The target is a chaperone DnaJ C-terminal domain-containing protein.

Target sequence: MKFQAKVHTPMYDHNDKKYIRLVIPENCVQIIQRMHINKTHLIQNERVDNPLDGHILTVKVPFRYRRVMCEVRGRPMQSLIKDDEVEVTADFKGVWNVGGYSGYSWVLLSASCNS

Starting nanobody (VHH), numbered sequentially along the chain: EVQLVESGGGVVQPGGSLRLSCAASGFTGIFKTMYWYRQAAGIERELIASISNVGTTYYVDSVKGRFTISRDNSENTMYLQMNSLRAEDTGLYYCAAVTNGERIGTRLLTGIYWGQGTLVTVSS

In silico complex, binder last:
Amino acid sequence: MKFQAKVHTPMYDHNDKKYIRLVIPENCVQIIQRMHINKTHLIQNERVDNPLDGHILTVKVPFRYRRVMCEVRGRPMQSLIKDDEVEVTADFKGVWNVGGYSGYSWVLLSASCNS
Amino acid sequence: EVQLVESGGGVVQPGGSLRLSCAASGFTGIFKTMYWYRQAAGIERELIASISNVGTTYYVDSVKGRFTISRDNSENTMYLQMNSLRAEDTGLYYCAAVTNGERIGTRLLTGIYWGQGTLVTVSS
């Protein structure tokens, strides 16, 4: 899924993974809500960690060997700050169920960061 | 304890109508979104319709124009009016409901609840 976004929360660490939070267009919110709803039957736990909060999408950034492992054009992901504009391609990896929680997973496939 | 209970399933002929209900108990708030799913034998459960707490609706193409979802927030009840029923509409119909959720740091934690299903059979 490809869309224009603004950085809400710059790249950060959580549980040894890298994430970024992006403000996304309304049409993308509607599409993502439908994608989540279509997989809701795979949720096993009543507590659901939802990566979509209003117009803010939390996306996992592939990170190994101290670098971003997905394709990045223009500025580095590490240089992005709040309100920077970015074009991203993100992939819906489906539902996860771990430790009494469930959720939906989004992973960054590529980013284009033109200053 | 939050419970969702479906009712209104039964046997009808092709072209017939049924009205399904989903009543919630044990929840004092208003669900953010309520859903109808159906499951035919041997296949994965599919979303067919949804309705938000402000009345925004969604339908999959296969039921659009034939099915109408509605809700009564004061009774925590959702309905599905099914018209022009076809053999392919046969299945177990589930309701589901999602809460507004709680923000904890950068996380949004929501709740999800399912009913047990009501059987709809469309046969001549």
């Amino acid at each position: 899924m490809k869309f224009q976004a603004k950085v809400h929360t710059p790249m950060y660490d959580h549980n040894d993974k890298k994430y970024i939070r992006l403000v996304i267009p309304e049409n993308c919110v509607q599409i993502i809500q439908r994608m989540h709803i279509n997989k809701t039957h795979l949720i096993q736990n009543e507590r659901v960690d939802n990566p979509l909060d209003g117009h803010i999408l939390t996306v996992k950034v592939p990170f190994r060997y101290r670098r971003v492992m997905c394709e990045v054009r223009g500025r580095p992901m590490q240089s992005l700050i709040k309100d920077d504009e970015v074009e991203v391609t993100a992939d819906f990896k489906g539902v996860w169920n771990v430790g009494g929680y469930s959720g939906y997973s989004w992973v960054l496939l590529s980013a284009s960061c033109n200053s | 304890e939050v419970q969702l209970v479906e009712s209104g399933g039964g046997v009808v002929q092709p072209g017939g109508s049924l009205r399904l209900s989903c009543a919630a108990s044990g929840f004092t708030g208003i669900f953010k979104t309520m859903y109808w799913y159906r499951q035919a034998a041997g296949i994965e459960r599919e979303l067919i319709a949804s309705i938000s707490n402000v009345g925004t609706t969604y339908y999959v193409d296969s039921v659009k124009g034939r099915f109408t979802i509605s809700r009564d927030n004061s009774e925590n009840t959702m309905y599905l009016q099914m018209n022009s029923l076809r053999a392919e509409d046969t299945g177990l119909y589930y309701c589901a409901a999602v809460t507004n959720g709680e923000r904890i740091g950068t996380r949004l934690l929501t709740g999800i609840y399912w009913g047990q299903g009501t059987l709809v059979t469309v046969s001549s």

Every structure and outcome here was predicted by a model, and none was measured in an experiment.

## Variant 1: R107N and I112W

The starting nanobody served as the reference, the design to beat, and the first variant changed two residues in its CDR3 loop. Arg107 had formed a salt bridge with the target's Asp49. Ile112 had rested against target Thr40 and Val48, with a backbone hydrogen bond to Glu46.

With R107N and I112W, the nanobody was predicted to bind more loosely, and both mutations were dropped. The variant could not be placed reliably on the target. Lost charge at 107 and added bulk at 112 were both plausible causes.

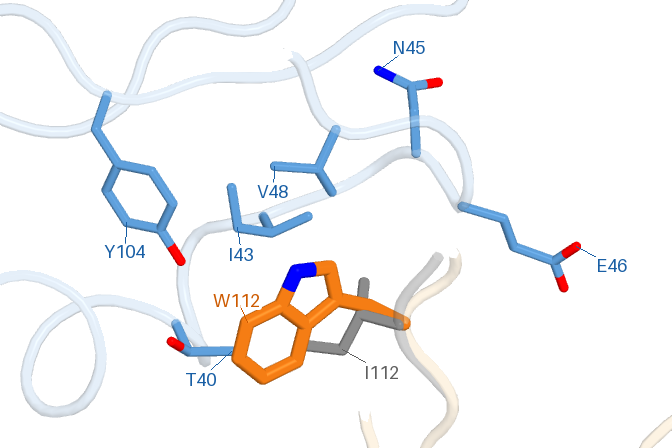
I112W laid onto the reference's pose, with the old side chain in gray, the new one in orange and target residues, including Thr40, Ile43 and Val48, in blue. Each close-up shows one of several predicted models, with close polar atoms joined by dashes; the text counts only contacts that most of the models share.

## Variant 2: T106L

Thr106, also in CDR3, had touched the target's Arg21. Once the binder acquired T106L, the modelled complex was more stable, and this variant became the reference.

Leu106 kept the Arg21 contact and reached target Tyr12, while the binder's Ile112 settled against target Glu46. Leucine's longer, nonpolar side chain probably covered more of the surface offered by the tyrosine ring and the arginine's hydrocarbon stem.

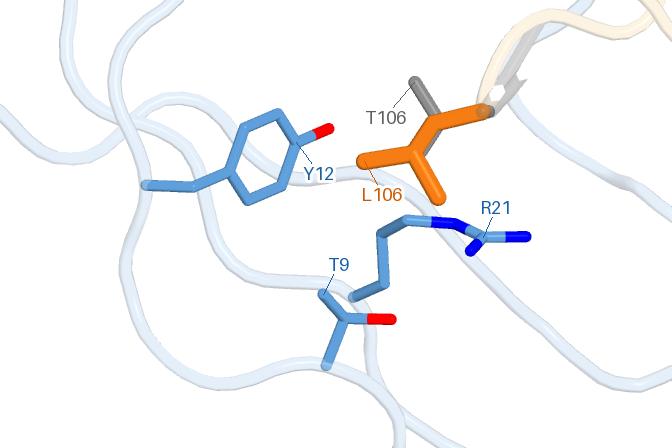
T106L beside the target's Thr9, Tyr12 and Arg21.

## Variant 3: R107W

Tryptophan replaced Arg107, the salt-bridge partner of target Asp49. Carrying R107W, the complex appeared far less stable than the reference in the prediction, so arginine stayed.

No dependable binding geometry emerged. Tryptophan is rigid and cannot supply the positive charge that complements an aspartate, a lack it shares with the asparagine tried earlier. That suggested the charge pair mattered.

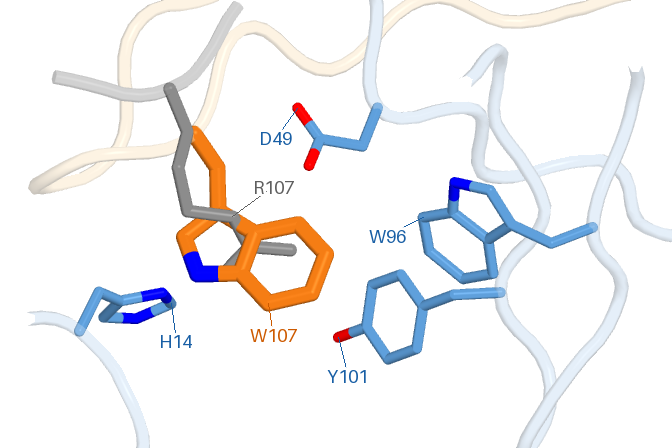
R107W with the target's His14, Asp49, Trp96 and Tyr101.

## Variant 4: R103Y

Another CDR3 arginine, Arg103, had lain against target Asp53 and formed a salt bridge with it. With R103Y, predicted binding was much like the reference's, and the mutation was not kept.

Tyr103 still touched Asp53 and hydrogen-bonded to both it and target Arg21. The binder's Arg107 also met target His14. These interactions may have made up for the missing salt bridge.

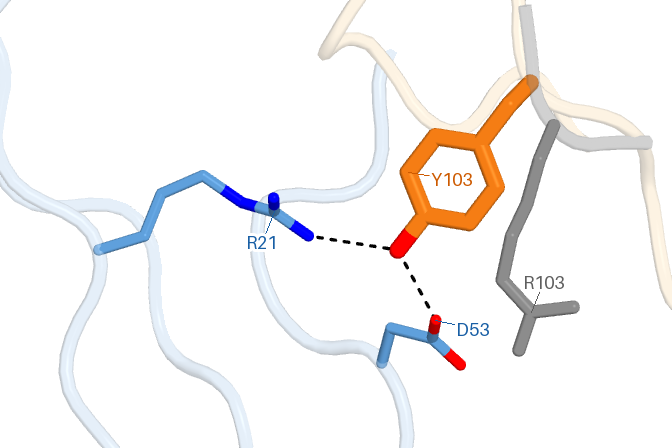
R103Y near the target's Arg21 and Asp53.

## Variant 5: Y58W and T110F

Tyr58 in CDR2 had leaned on target Arg34, and Thr110 in CDR3 had shared a backbone hydrogen bond with target Val48. When the binder took on Y58W and T110F, the computed complex was far less stable. Neither was carried forward.

Both original interactions survived, and Phe110 added contacts with target Val48, Asn50 and Tyr104, although the binder's Ile112 stopped packing against Glu46. The contacts did not explain so large a loss. Either enlarged side chain may have been hard to accommodate.

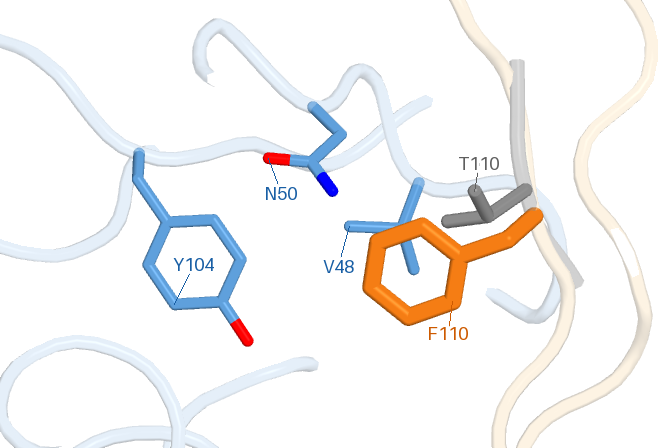
T110F among the target's Val48, Asn50 and Tyr104.

## Variant 6: I112H

In the reference, Ile112 touched target Glu46 and Val48 and bonded to the Glu46 backbone. Carrying I112H, the modelled complex looked about as stable as before, and isoleucine was retained.

His112 preserved the backbone bond and sat against target Ile43, Val48 and Tyr104. The site apparently had room for a small polar ring, which traded some contacts for others without a net benefit.

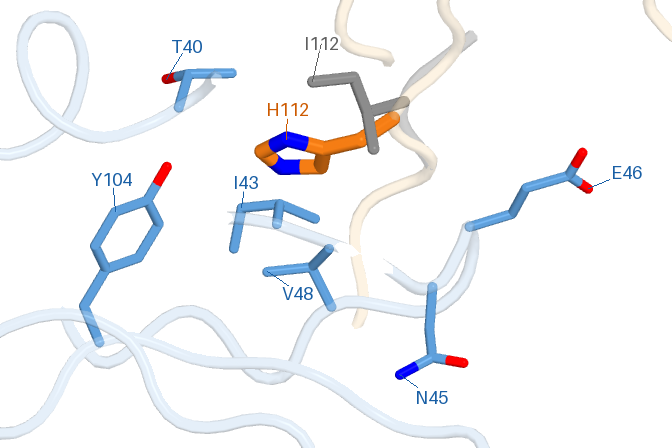
I112H with target residues including Ile43, Glu46, Val48 and Tyr104.

## Variant 7: Y58F and I112Y

This variant removed the hydroxyl from Tyr58, next to target Arg34, and put tyrosine in place of Ile112, next to target Glu46 and Val48. For this pair, the prediction was looser binding, so the reference stood.

Phe58 stayed on Arg34. Tyr112 kept the backbone bond, touched target Thr40, Ile43, Val48 and Tyr104, and hydrogen-bonded to Tyr104. The richer contacts gave no reason for the decline. A ring larger than histidine's may have fitted awkwardly, though this variant could not separate the two mutations.

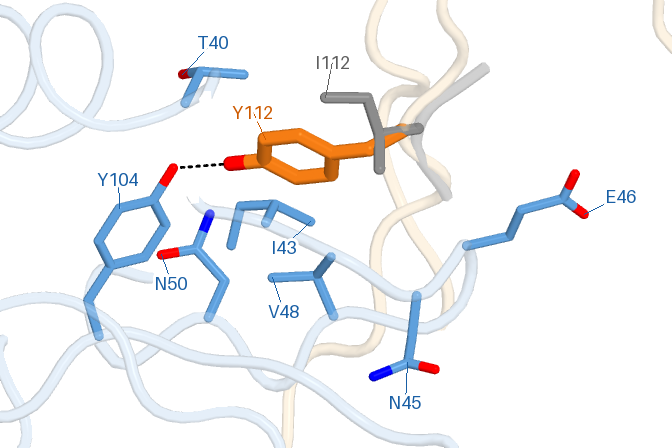
I112Y with target residues including Thr40, Ile43, Val48 and Tyr104.

## Variant 8: L109V

Leu109 in CDR3 had nestled against the target's Asp49 and Tyr101. After the binder acquired L109V, the complex was expected to be about as stable as before, and the change was set aside.

Val109 held on to Tyr101 but no longer reached Asp49. A shorter hydrophobic side chain seemed sufficient, perhaps because packing against the tyrosine was this position's main contribution.

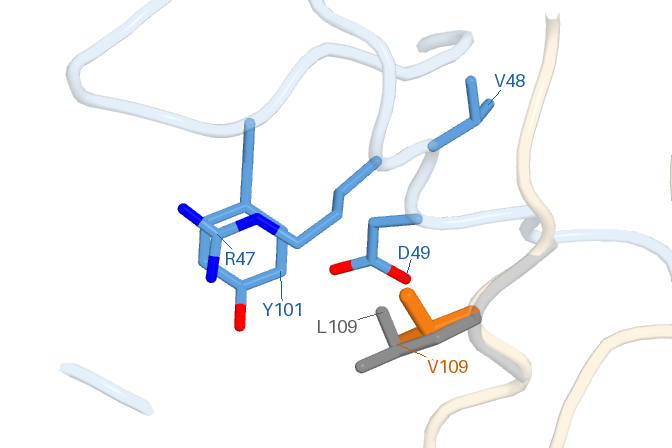
L109V beside the target's Arg47, Val48, Asp49 and Tyr101.

## Variant 9: G111S

Gly111 in CDR3 had only grazed target Glu46. With G111S, the complex matched the reference fairly closely in predicted stability, so glycine remained.

Ser111 made hardly any contact with Glu46 either. The binder's Tyr113 gained a hydrogen bond to that glutamate, while Ile112 lost its packing against it. The position accepted a side chain, but a short, neutral one probably had little to offer the nearby acid.

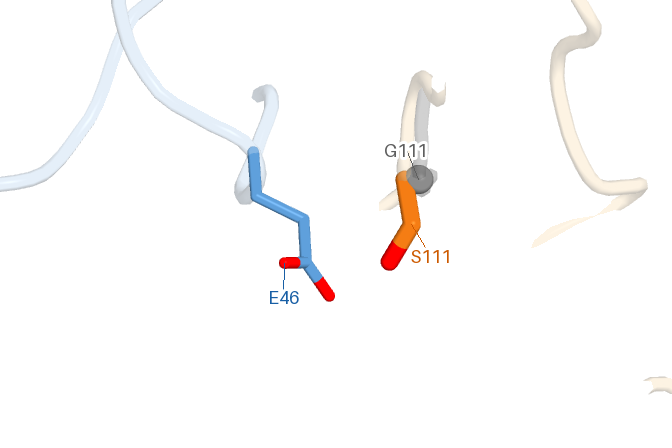
G111S near the target's Glu46.

## Variant 10: G111K and I112L

Two neighbors changed together: Gly111, at the fringe of target Glu46, and Ile112, which had contacted both Glu46 and Val48. With G111K and I112L, the nanobody was predicted to bind more tightly. Both joined T106L in the new reference.

Lys111 lay along Glu46 and formed a salt bridge with it. Leu112 retained the backbone bond to Glu46 and packed against target Thr40 and Ile43. Lysine plausibly supplied the reach and charge that serine lacked, and leucine may have suited the adjacent nonpolar surface, but neither was tested alone.

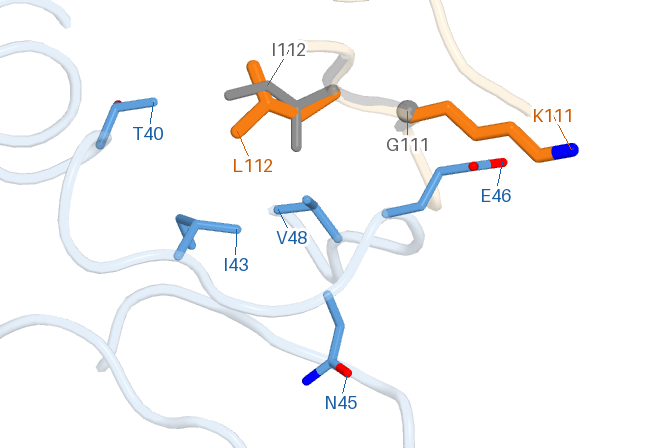
G111K and I112L with target residues including Thr40, Ile43 and Glu46.

## Variant 11: L106E and L109I

Leu106 had covered target Tyr12 and Arg21, and Leu109 had touched target Asp49 and Tyr101. Given L106E and L109I, the binder formed a less stable complex in the model, and the pair was rejected.

Glu106 made a salt bridge and a backbone hydrogen bond to Arg21 and touched target Tyr12 and His14. Ile109 added target Arg47 to leucine's contacts. However, the binder's Arg103 now sat close to the similarly charged Arg21, and its Leu108 lost packing against target Asn50. That repulsion, along with the cost of stripping water from a glutamate, may have outweighed the new bonds.

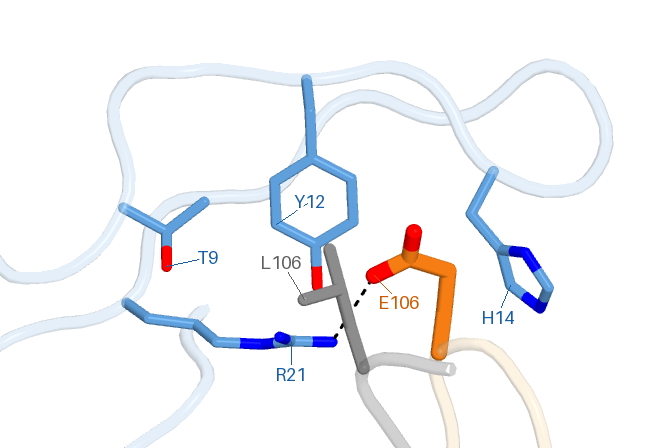
L106E among the target's Thr9, Tyr12, His14 and Arg21.

## Variant 12: L109T and L112Y

Threonine replaced Leu109, which had rested on target Asp49 and Tyr101, and tyrosine replaced Leu112, which had rested on target Thr40 and Ile43. Carrying both, the predicted complex appeared far less stable than the reference. The leucines stayed.

The model gave no trustworthy placement from which to read new contacts. Threonine resembles the tolerated valine in shape, so its polarity was one suspect. Tyrosine at 112, already part of an unfavorable pair, was another.

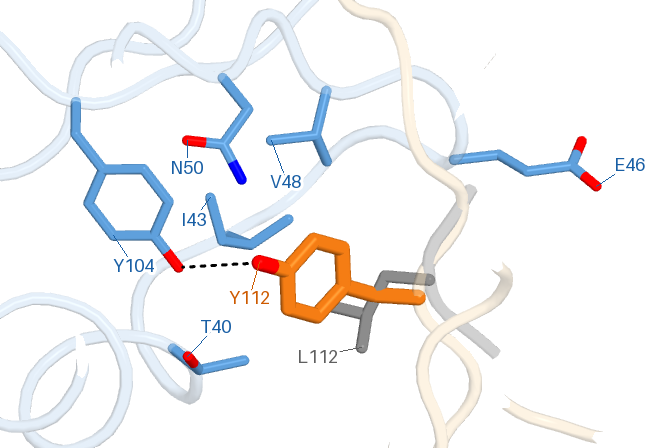
L112Y with target residues including Thr40, Ile43, Val48 and Tyr104.

## Variant 13: L112F

This time Leu112, the contact for target Thr40 and Ile43, changed alone. For L112F, computed binding was far looser, and leucine was kept.

Phe112 maintained the Glu46 backbone bond and the Thr40 contact but lost Ile43, and the binder's framework residue Trp114 came away from Thr40. New hydrogen bonds from binder Thr110 to the target's Val48 backbone and from binder Tyr113 to Glu46 did not compensate. A large, rigid ring probably disturbed the local fit, consistent with the tyrosine and tryptophan variants and with the tolerance of the smaller histidine.

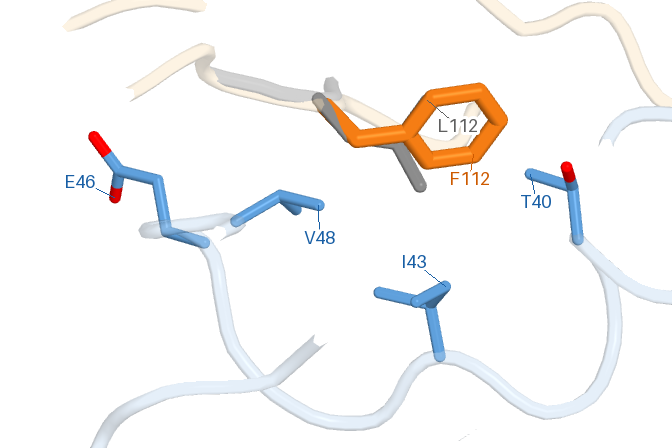
L112F beside the target's Thr40, Ile43, Glu46 and Val48.

## Variant 14: Y58F and L108Y

Tyr58 had contacted target Arg34, while Leu108 in CDR3 had touched target Asn50 and Asp53 and bonded to the Asn50 backbone. Once the binder had Y58F and L108Y, modelled stability was about the same, and neither was adopted.

Phe58 still met Arg34. Tyr108 kept the backbone bond and packed against target Leu52 and Asp53. Nearby, binder Leu106 exchanged its packing on target Arg21 for a backbone hydrogen bond and reached His14, while binder Arg103 drew near Arg21's like charge. Gains and losses may have cancelled. The result also hinted that I112Y had been the costlier mutation in variant 7.

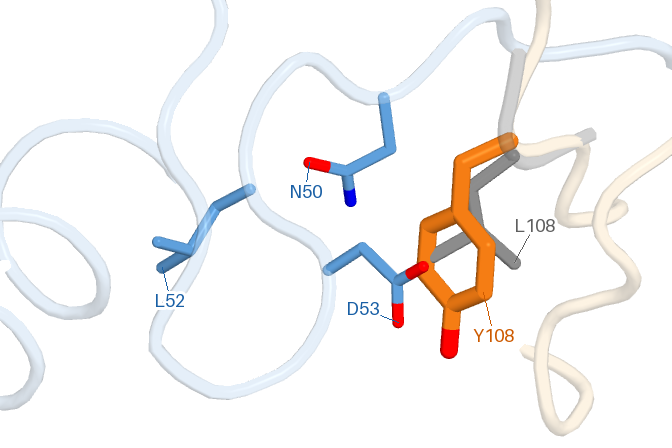
L108Y with the target's Asn50, Leu52 and Asp53.

## Variant 15: N100S

Asn100 lay in CDR3 but had no lasting contact with the target. Carrying N100S, the computed complex seemed about as stable as the reference, which was left unchanged.

Ser100 found no consistent partner either. Exchanging small polar residues outside the contact surface probably altered little that mattered for binding.

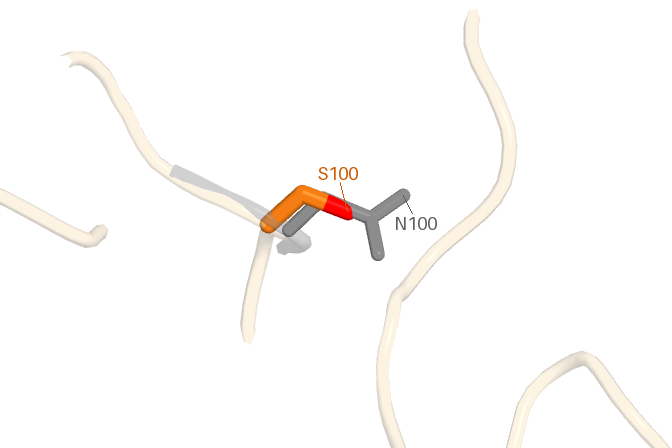
N100S, with no target residue close enough to be drawn.

## Variant 16: L109I and T110V

Leu109 had packed against target Asp49 and Tyr101, and Thr110 had engaged target Val48 through a backbone hydrogen bond. With L109I and T110V, the nanobody was predicted to bind more tightly and became the reference.

Ile109 kept leucine's partners. Val110 preserved the backbone bond and also packed against Val48. Replacing threonine's hydroxyl with a methyl group probably improved nonpolar contact with little extra bulk, although the gain could be assigned only to the pair.

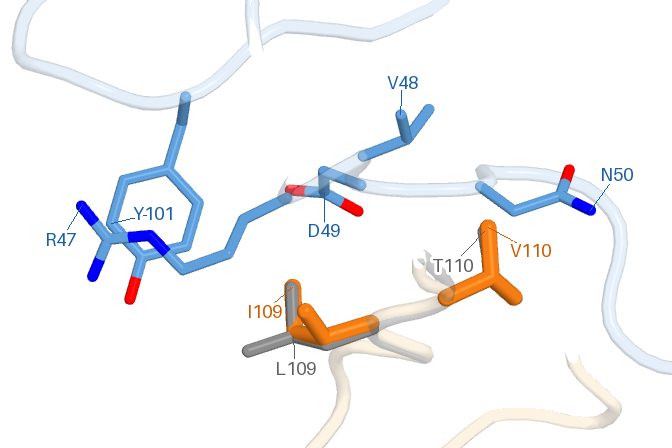
L109I and T110V with target residues including Val48, Asp49 and Tyr101.

## The resulting design

The best design overall carried T106L, L109I, T110V, G111K and I112L, all in CDR3. It was predicted to bind far better than the starting nanobody, and its interface was modelled with confidence.

Final sequence: EVQLVESGGGVVQPGGSLRLSCAASGFTGIFKTMYWYRQAAGIERELIASISNVGTTYYVDSVKGRFTISRDNSENTMYLQMNSLRAEDTGLYYCAAVTNGERIGLRLIVKLYWGQGTLVTVSS

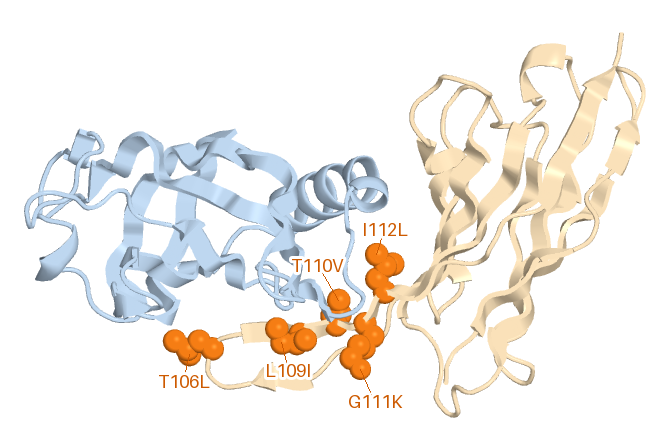
The whole final complex, with the target in pale blue, the binder in pale orange and the side chains that differ from the start as orange spheres.

## What this target wants from a binder

The predictions favored a CDR3 running alongside the target's backbone, with binder positions 108, 110 and 112 hydrogen-bonded to Asn50, Val48 and Glu46. Binder Tyr35, Tyr37, Glu44, Arg45, Leu47, Tyr58 and Trp114 supported it by covering the helical target residues Arg34, Ile37, Thr40 and His41. Of those supporting positions, only 58 was varied.

Along CDR3, the favored packing residues were aliphatic and moderate in size: Leu106 on target Tyr12 and Arg21, Ile109 on Asp49 and Tyr101, Val110 on Val48, and Leu112 on Thr40 and Ile43. Long, positive side chains met the target's acids, with Arg107 at Asp49 and Lys111 at Glu46. Positions 103 and 108, near target Asp53, seemed more forgiving, as each accepted tyrosine.

The predictions argued most clearly against tryptophan in place of Arg107 and against rings larger than histidine's at 112. Glutamate at 106, threonine at 109 and extra bulk at 58 or 110 were also suspect, though seen only in paired mutations. Added contacts alone were a poor guide, and the models tended to prefer side chains that matched the local size and charge.